Nanobody variants against an Acinetobacter phage head-tail joining protein

The target was a phage head-tail joining family protein from Acinetobacter.

Target sequence: MQSGNLNQYIEVQQKMVEQKPDKTGDREEVWVNIFPIYGHITDSSIRDLIAAGKEQSAVACRILIRQSDVLPGTDWTKCRLVCDGLYYRIIRPLRDNKTGNEFLTLACEQGVYKWQDSN

Starting nanobody, numbered sequentially rather than by an antibody scheme: QVQLVETGGGLVQPGGSLRLSCTASGFTFRKFYMNWVRQAPGKGLEWLSLIIGNGGFTSYADSVKGRFTISRDNAKNTLYLQMNSLQPDDTAVYFCARGDEKGHSWGPESLAHWGQGTQVTVSS

Predicted starting complex, target first:
Amino acid sequence: MQSGNLNQYIEVQQKMVEQKPDKTGDREEVWVNIFPIYGHITDSSIRDLIAAGKEQSAVACRILIRQSDVLPGTDWTKCRLVCDGLYYRIIRPLRDNKTGNEFLTLACEQGVYKWQDSN
Amino acid sequence: QVQLVETGGGLVQPGGSLRLSCTASGFTFRKFYMNWVRQAPGKGLEWLSLIIGNGGFTSYADSVKGRFTISRDNAKNTLYLQMNSLQPDDTAVYFCARGDEKGHSWGPESLAHWGQGTQVTVSS
């Protein structure tokens, strides 16, 4: 096991489109909490970032979660993670076939206090 | 107290459809995630689906995805499961079960409030 303790409380949020309550017919994208999960956030060192190469250069942390805690059908490309007031952009999930998929690691950008939508 | 009552079960031929209902009372229905779970004869509990309080997000087990549709009517305090293309393997007692307000409790072992269940039998 790469982590000994999954004790950080993380909200998994998904972007959804809702009509604004002011009845103008305008639609806006909002982030809705879908499920919480406990995980372990490990910041990547500068050495780890260099070793990961160019494709991994934006990865600043890894978030380890138990696969069985993930709601079936979760589309990580529509999700962000929130923990301790920080927002984490998911770059890609990393699966471990050797352990029978007990754990899932999410490769993420550095957590930020102010979310910016990607282009 | 929390009460959940399932209805709509019965005998149906393979390929047929049924709609199950679950009427809720004793709590603020619209605030809670709701779940369907089934138990086939001689088997354990199988989680099937959930829906968040406002109805905007749903999740399905692979075994029923594409055939079953969960929905809710918060004005009527009622949860629904539309079951299409039923096969003999779908024979089971079907339960609705209340989750929590934030999605912590969705697996069968973590759900605390259950209905009595309704029998669905798929047989020719």

All structures and binding effects here were predicted by computation, and none was measured.

The first design combined S59Y and H104W and ranked worse than the start. Ser59 in CDR2 had hydrogen-bonded to the backbone of target Pro72, while His104 in CDR3 had hydrogen-bonded to target Tyr9 and rested against Tyr9 and Pro36. The variant could not be placed reliably. Either larger ring may have crowded its site, and the start remained the working design.

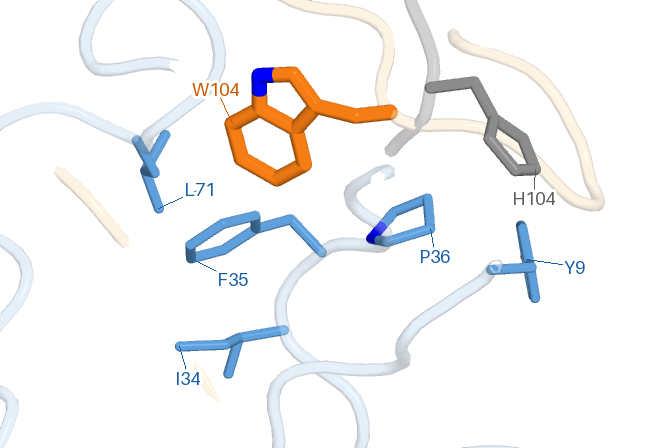
H104W, with the old side chain gray, the new one orange and target residues, including Tyr9 and Pro36, blue. In every panel, a dashed line is a polar contact in that particular model; the text goes by what most predictions agree on, which may be fewer bonds.

S59H with K102N also ranked lower than the start. Lys102 in CDR3 had only grazed target Ile34, Phe35 and Pro36, so disturbing the hydrogen bond from binder Ser59 was one plausible cause. With paired substitutions and no dependable model of the complex, neither could be singled out.

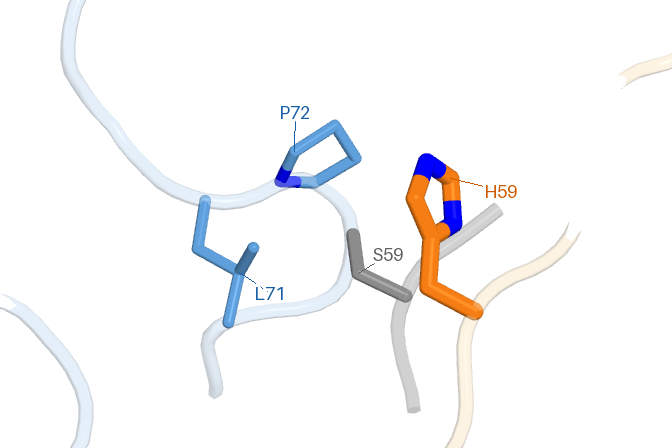
S59H beside target Leu71 and Pro72.

With G56L and H104L, the modelled interface improved greatly, and this became the working design. In CDR2, Gly56 had only brushed target Met16, whereas leucine also reached lightly to Val17, Glu18 and Val32. Leu104 kept the contact with target Pro36 but gave up histidine's interactions with Tyr9, and binder Phe57 lost its contact with target Met16. Added hydrophobic surface may have suited these largely nonpolar patches, though the contacts hardly explained so large a gain or showed which leucine supplied it.

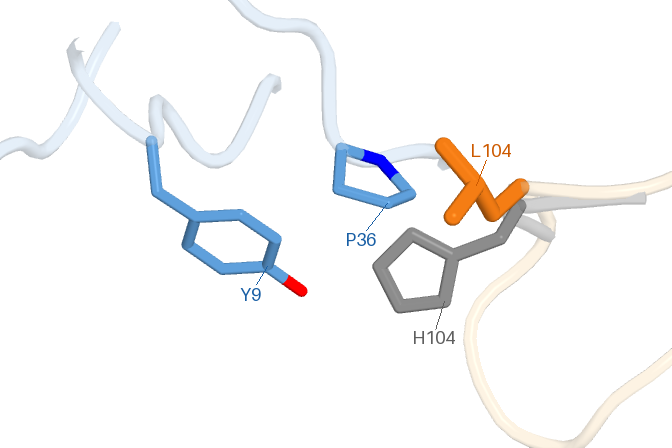
H104L with target Tyr9 and Pro36.

F57L was predicted to destabilize the complex strongly. Phe57 in CDR2 had lain against target Gln14 and Ile34, and the leucine variant had no convincing bound arrangement. Leucine is also hydrophobic, which suggested that the size or flat face of the ring mattered.

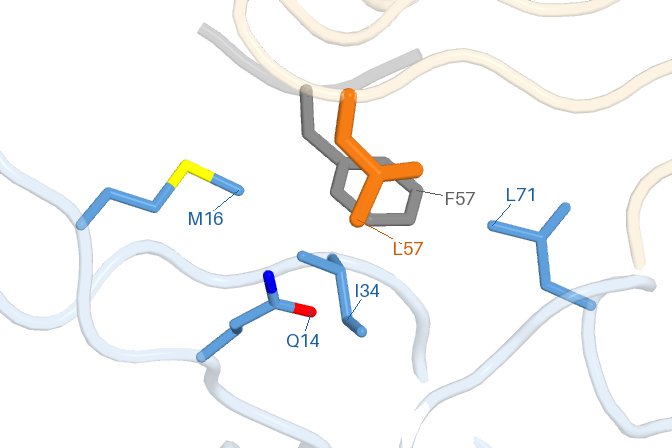
F57L among target Gln14, Met16, Ile34 and Leu71.

Pairing L56G with F57L ranked far below the working design. Gly56 made no persistent target contact, while Leu57 sat against target Met16 and Ile34. Binder Trp47 replaced Leu50 against target Leu71, binder Ile52 met target Met16, and binder Asn54 hydrogen-bonded to target Glu18. These new contacts apparently could not make up for the smaller side chains, and both substitutions were dropped.

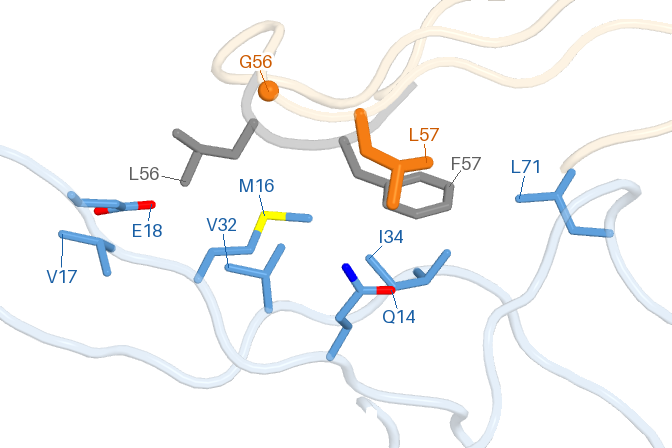
F57L and L56G near target Gln14, Met16, Glu18 and Ile34.

For Y33N in CDR1, the predicted effect was positive. Tyr33 had leaned on target Ile34 and hydrogen-bonded to the backbone of target Asn33 and Ile34. The binder's new asparagine kept only the bond to Ile34, but binder Trp47, Ile52 and Leu56 gained packing against target Leu71, Ile34 and Met16, respectively. A shorter side chain may have let the surrounding surface settle closer. Y33N joined the working design.

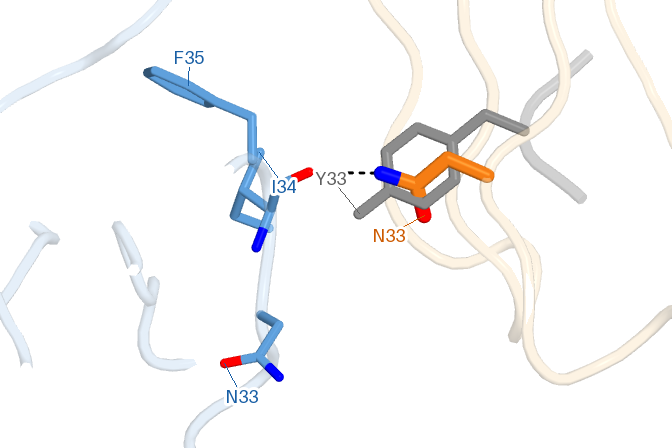
Binder Y33N opposite target Asn33, Ile34 and Phe35.

The next design, G103Y, ranked far worse. Gly103 in CDR3 had used its backbone to hydrogen-bond with target Tyr9, and no trustworthy placement emerged with tyrosine. The loop may have needed glycine's conformational freedom or lacked room for a ring, so glycine stayed.

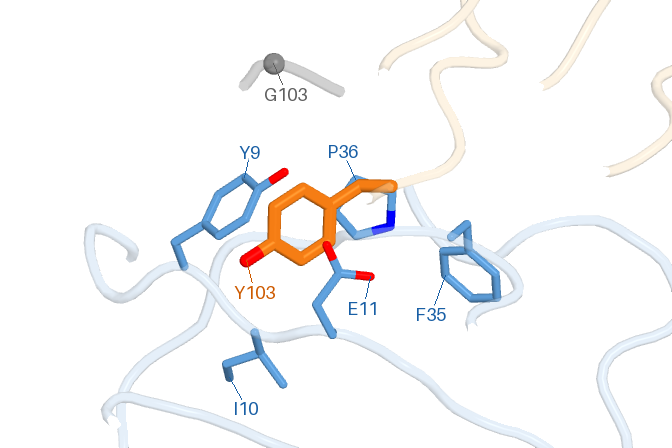
G103Y laid onto the earlier design's pose, near target Tyr9, Glu11 and Pro36.

N54W together with S59Y had a strongly negative predicted effect. Asn54 in CDR2 had just skimmed target Val32, while Ser59 had both touched target Leu71 and bonded to the Pro72 backbone. The new contacts were too uncertain to read. Every design with a ring at binder position 59 had lost ground, consistent with a site suited to a small side chain, although each carried a second substitution.

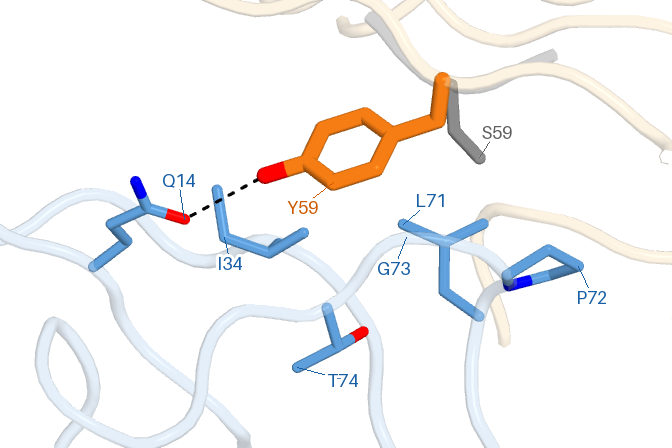
S59Y beside target Leu71, Pro72, Gly73 and Thr74.

N33S plus I52V ranked higher than the working design and replaced it. Ser33 lost asparagine's hydrogen bond and retained only a faint contact with target Ile34. In CDR2, Ile52 had touched target Ile34, whereas Val52 fitted against both Val32 and Ile34. Binder Ser105 also gained contact with target Pro36. Smaller side chains may have allowed a closer fit that outweighed the lost bond, but their separate contributions were unresolved.

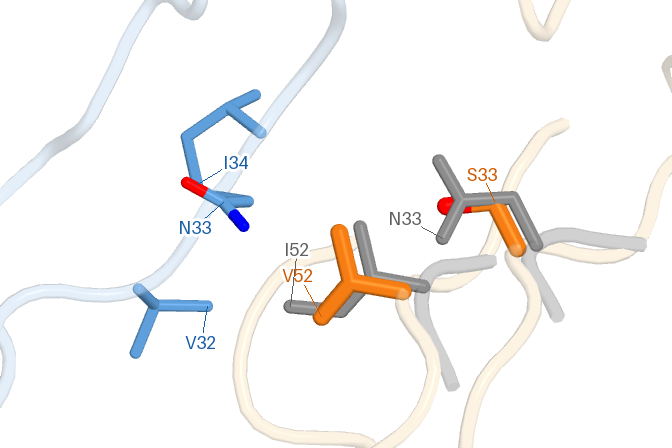
Binder I52V and N33S facing target Val32, Asn33 and Ile34.

With F57Q, the modelled interface deteriorated sharply. Phe57 had by then been contacting target Gln14, Ile34 and Leu71, and the glutamine variant could not be positioned with confidence. A polar amide was probably a poor match for the two aliphatic residues, and the earlier leucine result suggested that hydrophobicity alone was insufficient too.

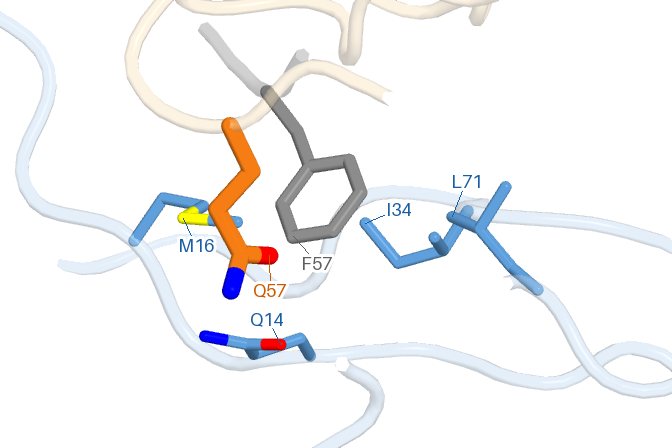
F57Q with target Gln14, Met16, Ile34 and Leu71.

K102I ranked far lower than the working design, in which the Lys102 backbone hydrogen-bonded to target Tyr38. The variant gave no reliable complex. Isoleucine offers the same backbone groups, so that contact alone did not explain the loss. Lysine may have contributed through its charge or by supporting the shape of CDR3.

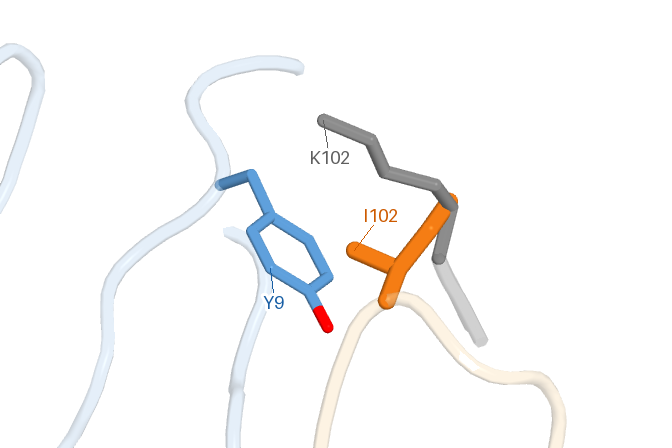
K102I laid onto the earlier design's pose, with target Tyr9.

Combining K102V and S105A was predicted to destabilize the complex greatly. Neither new residue held a lasting contact, where Lys102 had bonded to target Tyr38 and Ser105 had touched target Pro36. Binder Gly103 also lost its bond to target Tyr9, and binder Leu104 lost the packing it had acquired against target Ile37 and Tyr38. Although binder Trp106 gained contact with target Phe35, the pattern suggested that much of CDR3 had shifted, through either substitution or both.

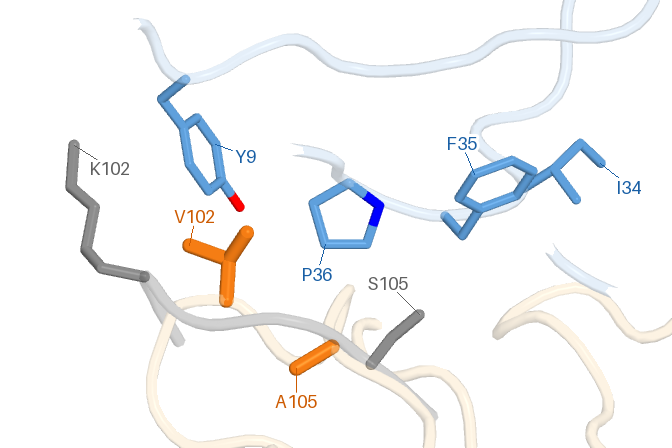
S105A and K102V near target Tyr9, Ile34, Phe35 and Pro36.

A design carrying N54M and F57M ranked much worse, and its binding geometry was uncertain. Asn54 had made only glancing contact with target Val32, while Phe57 had been seated against target Gln14, Ile34 and Leu71. Given the other results at position 57, exchanging the ring for a flexible chain was the likelier cause, though N54M may have contributed.

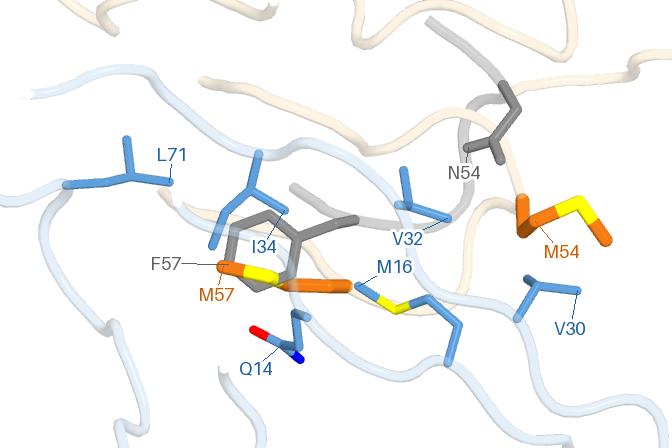
F57M and N54M with target Gln14, Val32, Ile34 and Leu71.

The predicted effect of L56F with G103Y was strongly negative. Leu56 had nestled against target Met16 and Glu18, and the Gly103 backbone had bonded to target Tyr9. No credible arrangement emerged for the variant. Since G103Y had already been very damaging alone, this said little about phenylalanine at position 56.

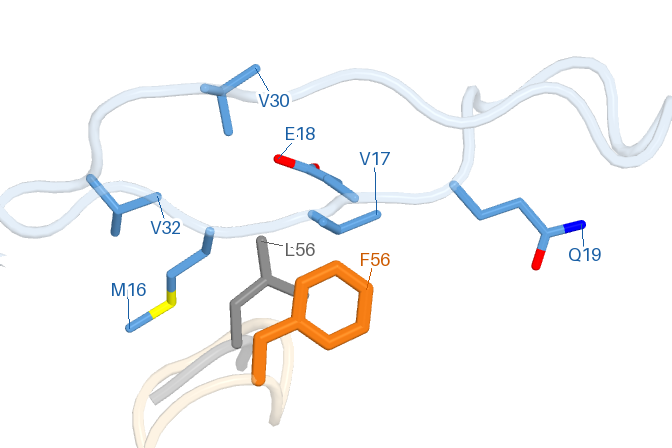
L56F beside target Met16, Val17, Glu18 and Val32.

K102D ranked far below the working design. It reversed the charge of the residue whose backbone had bonded to target Tyr38, and left no dependable model of the new contacts. Aspartate might have been repelled by target Glu11, but the designs with neutral replacements had also ranked lower. Loss of positive charge or a change in loop shape fitted the whole set better.

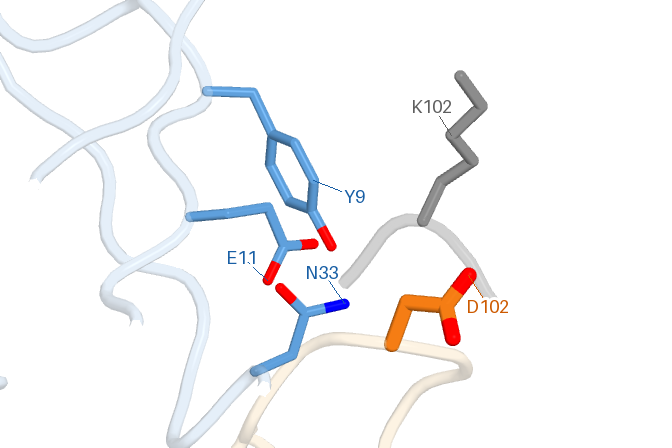
K102D laid onto the earlier design's pose, with target Tyr9, Glu11 and Asn33.

The best design overall was the one made by adding N33S and I52V. It differed from the start by Y33S, I52V, G56L and H104L, ranked far better than the start, and had a confidently predicted interface.

Final sequence: QVQLVETGGGLVQPGGSLRLSCTASGFTFRKFSMNWVRQAPGKGLEWLSLIVGNGLFTSYADSVKGRFTISRDNAKNTLYLQMNSLQPDDTAVYFCARGDEKGLSWGPESLAHWGQGTQVTVSS

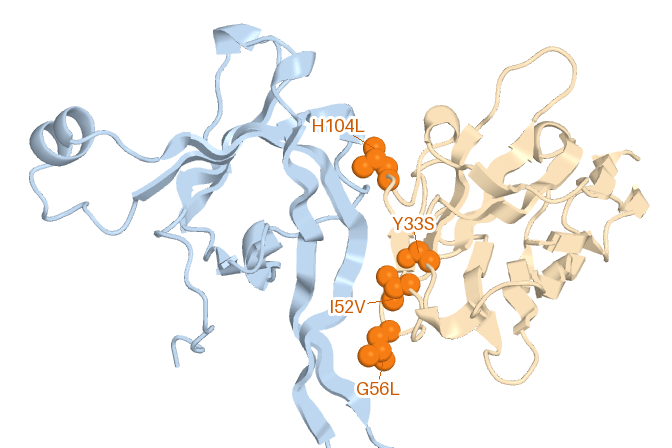
The whole final complex, with the target pale blue, the binder pale orange and side chains that differ from the start as orange spheres.

Against this target, the predictions favored a largely hydrophobic binder surface supported by hydrogen bonds involving backbone atoms. Framework Trp47 and CDR2 Leu50 covered target Leu71, while CDR3 Trp106 lay along target Asp69 to Pro72 and bonded to the Asp69 backbone, although none of these binder residues was varied. The clearest preference in CDR2 was for aromatic Phe57 against target Gln14, Ile34 and Leu71. Nearby, the favored combination had aliphatic Val52 on target Val32 and Ile34, Leu56 on target Met16 and Glu18, small polar Ser59 at the target Pro72 backbone, and a small residue at binder position 33.

In CDR3, the predictions favored Lys102 and Gly103, whose backbones bonded to target Tyr38 and Tyr9, alongside hydrophobic Leu104 on target Ile37 and Tyr38 and small Ser105 on target Pro36. The preferences at binder positions 52, 56, 59, 104 and 105 rested on paired substitutions and were less certain. The predictions argued most clearly against removing the ring at 57, replacing lysine at 102 or putting a bulky residue at 103, and more tentatively against large side chains at 54 and 59.